# Binding around a loop phenylalanine on DNA polymerase III subunit chi

A phenylalanine in a surface loop is the landmark of this site on our target, the chi subunit of bacterial DNA polymerase III. Nearby lie a tryptophan, several acidic side chains and a proline-rich loop.

Target sequence: MMPKIDFYILSAAKSLQFACRLIEKIYKQKHCIYIHTANQTEAHQLDELLWTYREDSFLPHNLYGEGPEPTPPIQIGFDVIPEKQRDILINLSNQVPPFYAQFIRIAELIANDPTAEEAGRERYRFYRAENCEITTHKLQTIES

Starting minibinder, 93 residues: SKPAKEYKRLLAKLLKKGPNGGDRLLVILFHLLVEQIRTAIKKNNLDDLEEIAEFLYDIVEKNKNLDSWVRRVLEHAAEKLQKIVERRREKED

The two are predicted to dock like this:
């Protein structure tokens, strides 16, 4: 069974603030989440932002390979293959990860940036060719 | 028997299991405690929040051999709770 794909077309050039809000929503639905980031720097930025992005959020999370077992329900990685126990992929990278099919749902975050938009169109075409169910969300982000 | 006091007793018992077992159990208990923290924040029970923050600092203080990630998580949670209490008490004045 192919994953259900949700594309989120952001109005902001940066996606991490929206990613935190989406992570919290999915966590409250009792799902285990893997976030695939483009690189180590982005993974560490998200790891720290999850502590601070909202006053009353307490989202148990780690970076892949960090801490003892059991691993928390929210895990961030950039150059790893996640374990099959995770339900939801949030993709912050510019490519479809080769392990995408193991998830029941995939959230694709597309920043308001020409390079990100082009890479997003390529990923959309890939999921279409794989006959995934796709829903697209165009978002308005309130500026700070 | 408030939820915060119940978790304190359970954590104290589980920390007696030794260094590696204690770290794993702390991770499990933190995952379970998250909803209690969120509930106390919603109820604006500042005394409970302070008590939880002090408890987390005590765990870190009394257990010098914690896994580095476990220590960081407990410290972050305690600091976050203390800041919430400080801000909300200032608004009540």
């Amino acid at each position: 069974m192919m994953p259900k794909i949700d594309f989120y077309i952001l109005s902001a050039a940066k996606s991490l603030q929206f990613a935190c809000r989406l992570i919290e929503k999915i966590y409250k639905q009792k799902h285990c989440i893997y976030i695939h980031t483009a690189n180590q720097t982005e993974a560490h930025q998200l790891d720290e932002l999850l502590w601070t992005y909202r006053e009353d959020s307490f989202l148990p999370h780690n970076l892949y390979g960090e801490g003892p077992e059991p691993t928390p329900p929210i895990q961030i990685g950039f150059d790893v293959i996640p374990e099959k126990q995770r339900d939801i992929l949030i993709n912050l990278s510019n490519q479809v990860p080769p392990f995408y099919a193991q998830f029941i749902r995939i959230a694709e975050l597309i920043a308001n940036d020409p390079t990100a938009e082009e890479a997003g169109r390529e990923r959309y075409r890939f999921y279409r060719a794989e006959n995934c169910e796709i829903t697209t969300h165009k978002l308005q982000t309130i500026e700070s | 028997s408030k939820p915060a006091k119940e978790y304190k007793r359970l954590l104290a018992k589980l920390l007696k299991k030794g260094p590696n077992g204690g770290d794993r159990l702390l991770v499990i208990l933190f995952h379970l405690l998250v909803e209690q923290i969120r509930t106390a924040i919603k109820k604006n029970n500042l005394d409970d929040l302070e008590e939880i923050a002090e408890f987390l600092y005590d765990i870190v203080e009394k257990n010098k051999n914690l896994d580095s990630w476990v220590r960081r998580v407990l410290e972050h949670a305690a600091e976050k709770l203390q800041k919430i209490v400080e801000r909300r008490r200032e608004k009540e004045d």

The binder lays helices 2 and 4 across chi's Phe58, Trp51 and the loop from Pro68 to Pro72. All structures and binding outcomes here are computed, and none has been measured. Each mutant carries edits to the best binder so far, which I call the template.

## The rim and the Trp51 face

E35F replaces a helix 2 glutamate that only grazes chi's Tyr27 and Lys30. Judged against the template, it is predicted to bind much more weakly. The mutant has no reliable modelled pose, but an acid plausibly suits this lysine-bearing rim better than a bulky hydrophobic ring does.

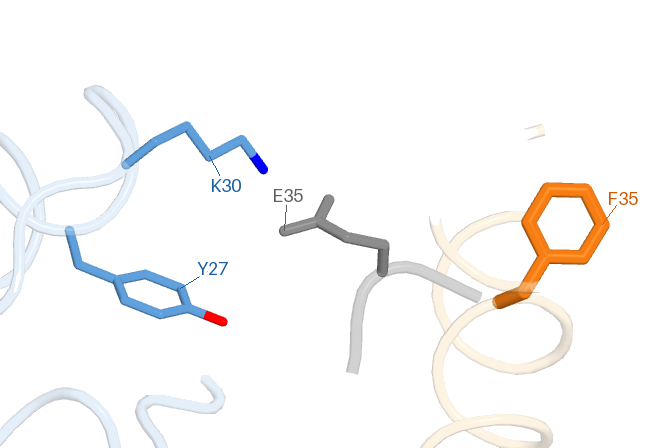
E35F overlaid on the template's pose, with the old side chain gray, the new one orange, and chi's Tyr27 and Lys30 blue. Dashes in these pictures mark polar contacts in a single prediction; the text goes by what most predictions agree on, which may be fewer bonds.

D67I+V73A+L81E changes a loop aspartate resting on chi's Pro68, plus helix 4 residues that meet chi's Trp51 and Phe58. The predicted consequence is weakened binding. No convincing complex emerges. Putting a charge against chi's Phe58 is one suspect, though the edits cannot be separated.

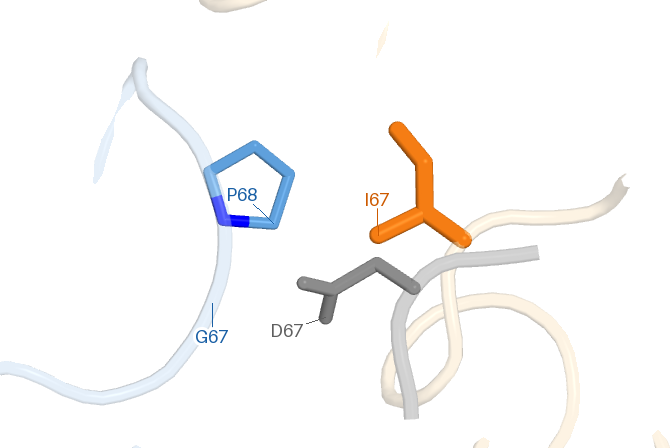
D67I overlaid on the template's pose, beside chi's Gly67 and Pro68.

H76R replaces a helix 4 histidine lying against chi's Trp51. For this mutant, predicted binding improves greatly, and it becomes the template. Binder Arg76 keeps the tryptophan contact and adds a salt bridge to chi's Glu48. Other contacts shift too, with binder Glu35 gaining a hydrogen bond to chi's Tyr27 and binder Ala77 meeting chi's Phe58. Arginine probably fits because it can lie along the ring while carrying its charge out to the acid.

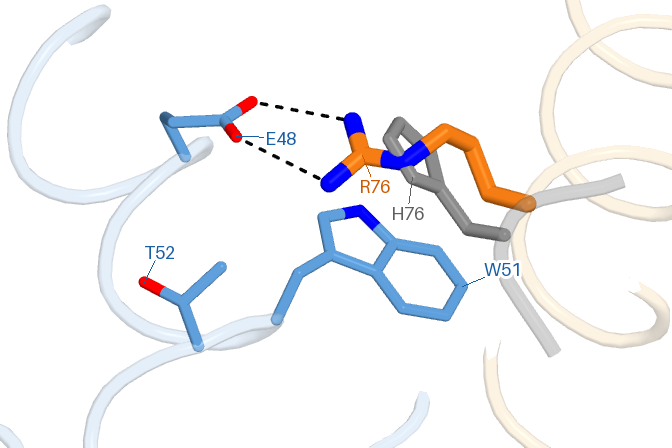
H76R with chi's Glu48, Trp51 and Thr52.

D23E+I37A+W69E alters an aspartate that brushes chi's Pro68, an isoleucine on chi's Phe58, and a tryptophan that covers chi's Asn62, Glu66, Gly67, Pro68 and Pro72 and hydrogen bonds to that glutamate. Compared with the template, modelled binding is sharply diminished. The binder cannot be placed with confidence, perhaps because it loses nonpolar surface on both helices and brings an acid toward chi's Glu66.

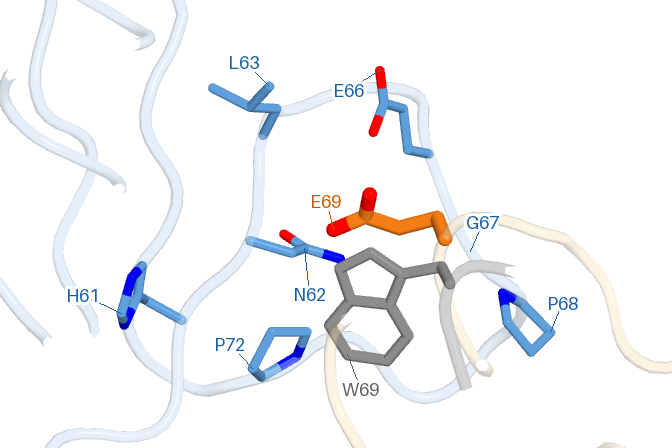
W69E with chi residues including Asn62, Glu66, Pro68 and Pro72.

V73Q swaps the helix 4 valine that sits against chi's Trp51. The expected consequence is roughly preserved binding, and the template stays. The glutamine only skims chi's Trp51 and His61, while contacts around chi's Phe58 and Pro60 are reshuffled. This suggests that the valine's packing is dispensable or readily compensated.

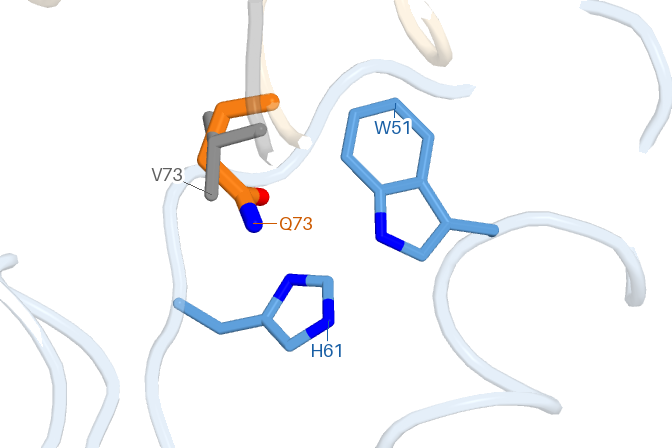
V73Q with chi's Trp51 and His61.

## The Phe58 loop and its charged surroundings

D23M+K80A+I84S changes two light contacts, the aspartate by chi's Pro68 and the isoleucine by chi's Glu55 and Asp56. It also removes binder Lys80, which lies on chi's Phe58 and hydrogen bonds to the backbone of chi's Trp51, Arg54, Glu55 and Ser57. For this mutant, computed binding deteriorates severely. No dependable pose is found. I suspect the lysine, since alanine cannot reach those backbone groups, but it is not tested alone.

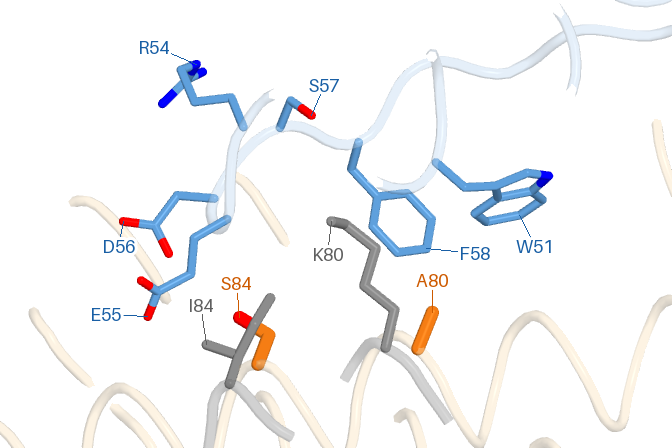
K80A and I84S overlaid on the template's pose, near chi's Trp51 and Arg54 through Phe58.

A77R replaces a helix 4 alanine tucked against chi's Trp51 and Phe58. Relative to the template, it confers greatly diminished predicted binding. The complex is left uncertain, most likely because a long, charged side chain has no room beside those rings.

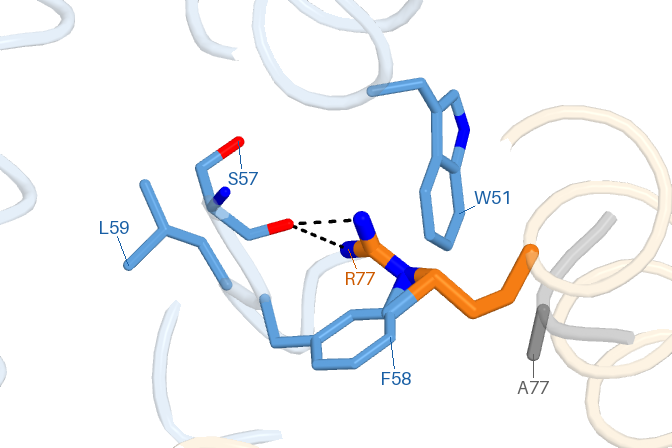
A77R with chi's Trp51, Ser57, Phe58 and Leu59.

E35N+R72H+R87E changes residues that form salt bridges with chi's Lys30, Glu66 and Glu55, respectively; the first also hydrogen bonds to chi's Tyr27. The modelled consequence is much weaker binding. There is no trustworthy structure to inspect, but the edits probably erode charge pairing, and binder Glu87 may repel chi's Glu55.

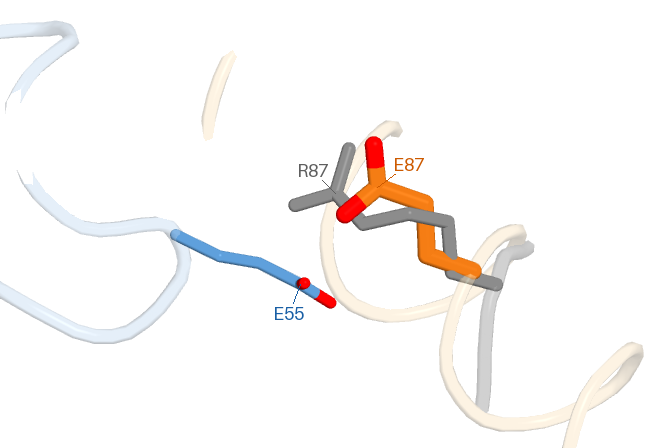
R87E overlaid on the template's pose, beside chi's Glu55.

R24K+E35D+R76E edits the arginine on chi's Pro70, the glutamate at chi's Tyr27 and Lys30, and the arginine spanning chi's Glu48 and Trp51. For this mutant, binding is expected to deteriorate steeply. It finds no clear docking position. Reversing the charge opposite chi's Glu48 is the natural suspect, although the conservative edits may contribute.

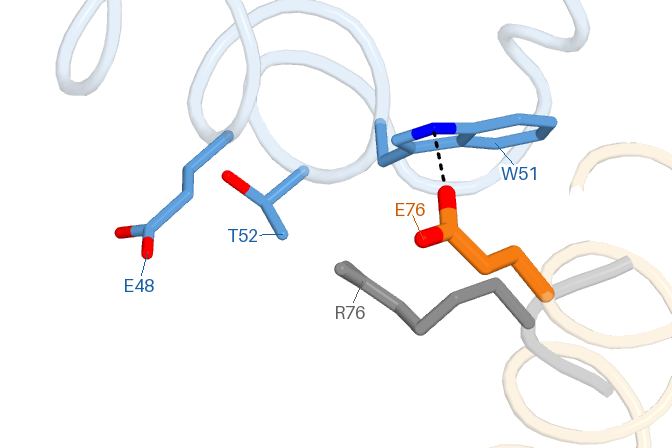
R76E with chi's Glu48, Trp51 and Thr52.

I37Y replaces the helix 2 isoleucine that rests on chi's Phe58. Judged against the template, predicted binding is far poorer. No reliable arrangement results. Tyrosine could in principle stack with phenylalanine, but this space appears to suit a more compact aliphatic side chain.

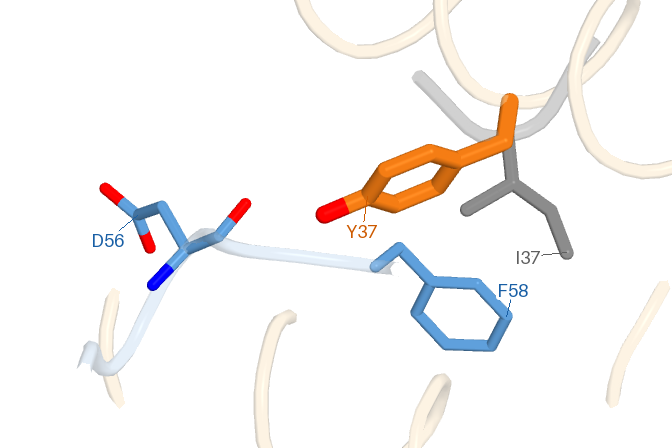
I37Y overlaid on the template's pose, near chi's Asp56 and Phe58.

R38D+D67E+R72H replaces a helix 2 arginine that pairs with chi's Glu24, leans on its Tyr27 and hydrogen bonds to its Phe58 backbone, while sitting near its like-charged Lys28. The other edited residues graze chi's Gly67 and Pro68 and pair with chi's Glu66. The computed consequence is greatly weakened binding. The pose is unresolved, possibly because salt bridges are lost and an acid now faces chi's Glu24.

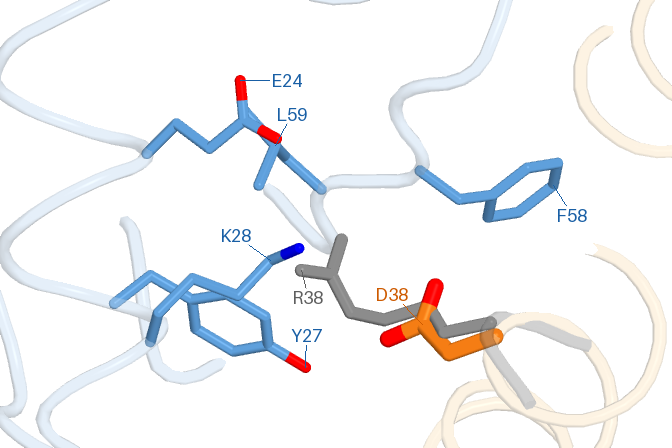
R38D with chi's Glu24, Tyr27, Lys28 and Phe58.

R87H replaces a helix 4 arginine that lies against chi's Glu55 and forms a salt bridge with it. For this mutant, predicted binding persists about unchanged, so the template is kept. Histidine still touches that glutamate and now hydrogen bonds to it, suggesting that a polar partner is enough here.

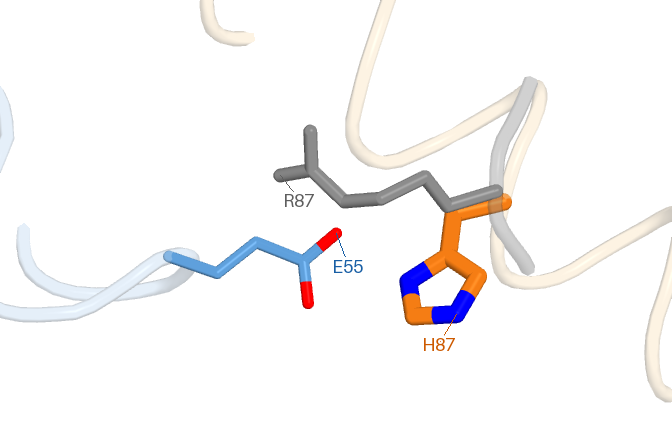
R87H with chi's Glu55.

R38D+R72H+K80E removes the arginines paired with chi's Glu24 and Glu66, along with the lysine that grips the backbone near chi's Phe58. Against the template, it is predicted to confer severely diminished binding. No credible complex is obtained. Glutamate cannot donate the lysine's hydrogen bonds, and the added negative charge probably sits badly on this acidic surface.

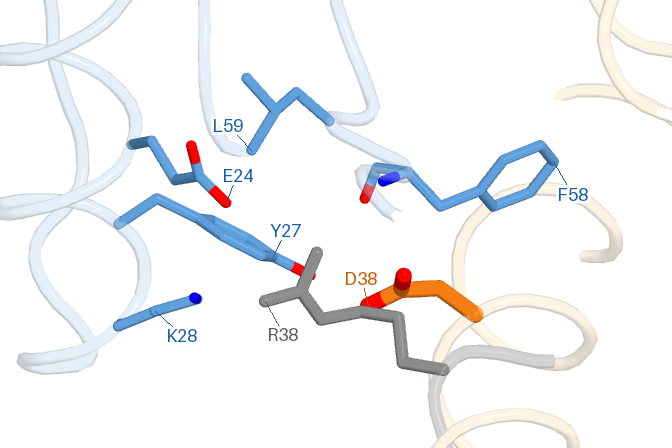
R38D beside chi's Glu24, Tyr27, Lys28, Phe58 and Leu59.

## The proline-rich loop and the aromatic centre

D67T+W69K+R88W changes the aspartate at the edge of chi's Gly67 and Pro68, the tryptophan spread over that same loop, and an arginine paired with chi's Asp56. The expected consequence is much weakened binding. The binder's placement becomes doubtful. Losing the flat aromatic surface, the salt bridge or both could account for it.

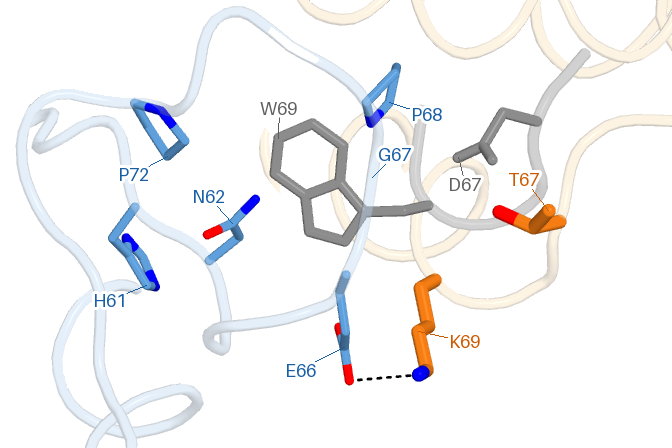
W69K and D67T with chi residues including Asn62, Glu66, Gly67 and Pro68.

E35K+I37V+R76T alters the binder's partners for chi's Tyr27 and Lys30, its Phe58, and its Glu48 and Trp51. For this mutant, modelled binding deteriorates sharply. With no settled pose, I can only infer that the new lysine repels chi's Lys30 and that threonine is too short to reach chi's Glu48. The valine's share is unknown.

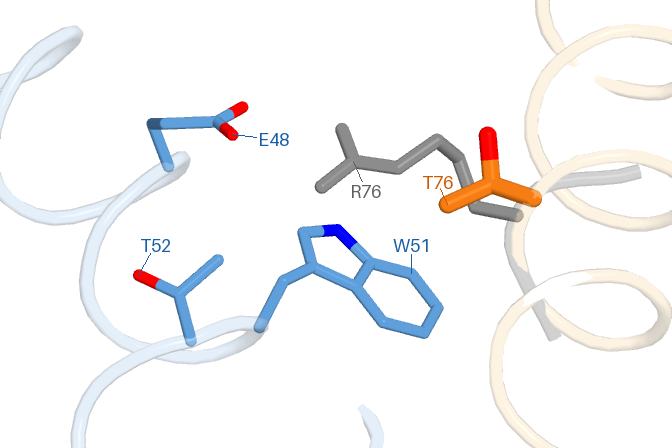
R76T overlaid on the template's pose, near chi's Glu48, Trp51 and Thr52.

F30Y+R38N+A77T changes three residues that all contact chi's Phe58. The arginine also engages chi's Glu24 and Tyr27, and the alanine touches chi's Trp51. Judged against the template, this mutant confers improved predicted binding, and all three edits are carried forward.

Binder Tyr30 only brushes chi's Trp51 and Pro60, and binder Asn38 just reaches chi's Phe58. Binder Thr77 sits against that phenylalanine, now joined by binder Ile41 and Ile84. Closer packing around the ring, or relief of repulsion from chi's Lys28, may help. Still, a salt bridge is lost, and the contacts do not clearly explain the gain.

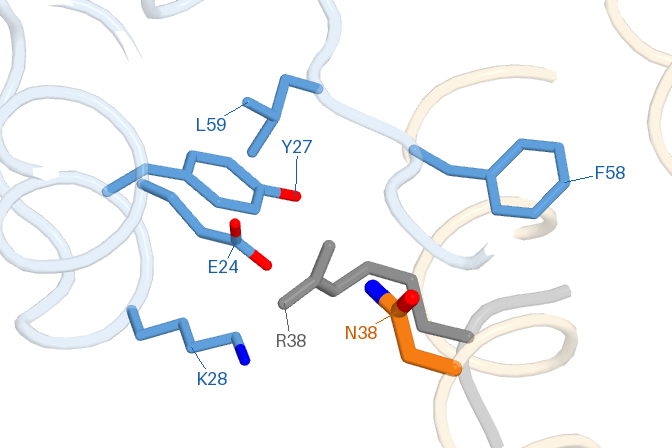
R38N with chi's Glu24, Tyr27, Lys28 and Phe58.

H31Y+W69F+L81A edits the histidine on chi's Pro60, the tryptophan over chi's proline-rich loop, and the leucine on chi's Phe58. The predicted consequence is strengthened binding, making this the template.

Binder Tyr31 lies against chi's Pro60, Pro70, Thr71 and Pro72 and hydrogen bonds to the Pro70 backbone. Binder Phe69 keeps a smaller footprint on chi's Asn62, Glu66 and Gly67. Binder Ala81 still meets chi's Phe58, whose backbone gains a hydrogen bond from binder Asn38. Aromatic rings pair well with prolines, so the tyrosine is an appealing explanation, but no mutant isolates it.

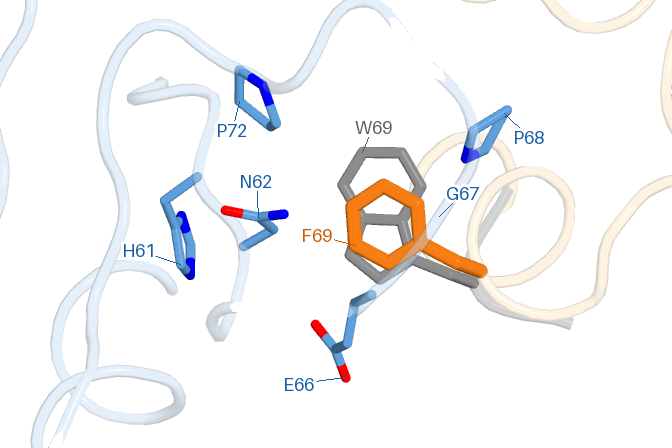
W69F with chi residues including Asn62, Glu66 and Gly67.

D23E+K80I+R88L replaces the aspartate now resting on chi's Pro68, the lysine bonded to the backbone of chi's Trp51, Arg54 and Ser57, and the arginine paired with chi's Asp56. For this mutant, computed binding falls a long way, and the template stands. No bound arrangement is well supported, plausibly because isoleucine and leucine cannot supply those polar interactions.

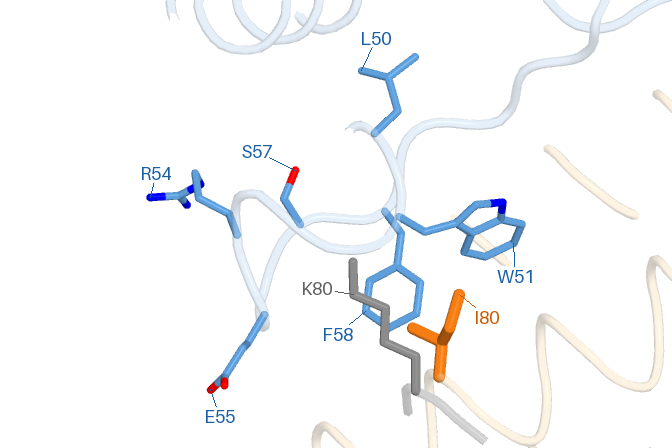
K80I overlaid on the template's pose, with chi residues including Trp51, Arg54, Ser57 and Phe58.

## The whole interface

The best design overall is F30Y+H31Y+R38N+W69F+H76R+A77T+L81A. Its interface is confidently modelled, and it is predicted to bind far better than the starting design.

Final sequence: SKPAKEYKRLLAKLLKKGPNGGDRLLVILYYLLVEQINTAIKKNNLDDLEEIAEFLYDIVEKNKNLDSFVRRVLERTAEKAQKIVERRREKED

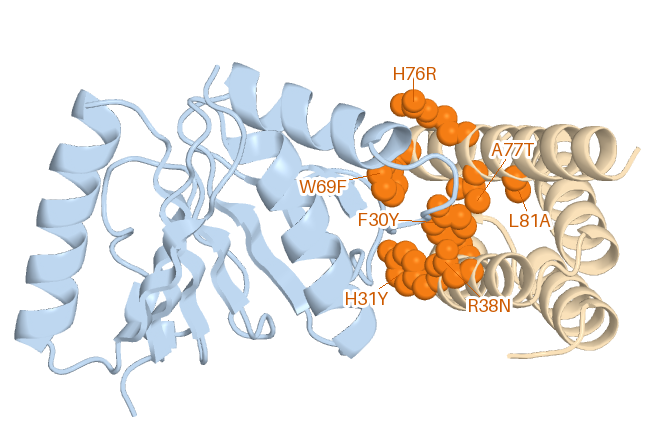
The final complex, with chi pale blue, the binder pale orange, and side chains that differ from the start as orange spheres.

The predictions favor surrounding chi's Phe58 with small or aliphatic side chains, here binder Val34, Ile37, Ile41, Thr77, Ala81 and Ile84. They also favor arginine at binder position 76 to span chi's Trp51 and Glu48, the only gain traced to a single edit. Combined edits give less direct support for keeping binder Lys80 as a hydrogen bond donor to chi's backbone, and for aromatic rings at binder positions 31 and 69 along the proline-rich loop.

At the rim, the favored designs keep binder Glu35 near chi's Tyr27 and Lys30, and basic side chains at binder positions 72, 87 and 88 facing chi's acids. There is some latitude, since binder position 87 accepts histidine and position 73 accepts glutamine. The predictions argue against bulky rings at binder positions 35 and 37, a long charged side chain at 77, and new acids facing chi's aromatic centre or its glutamates.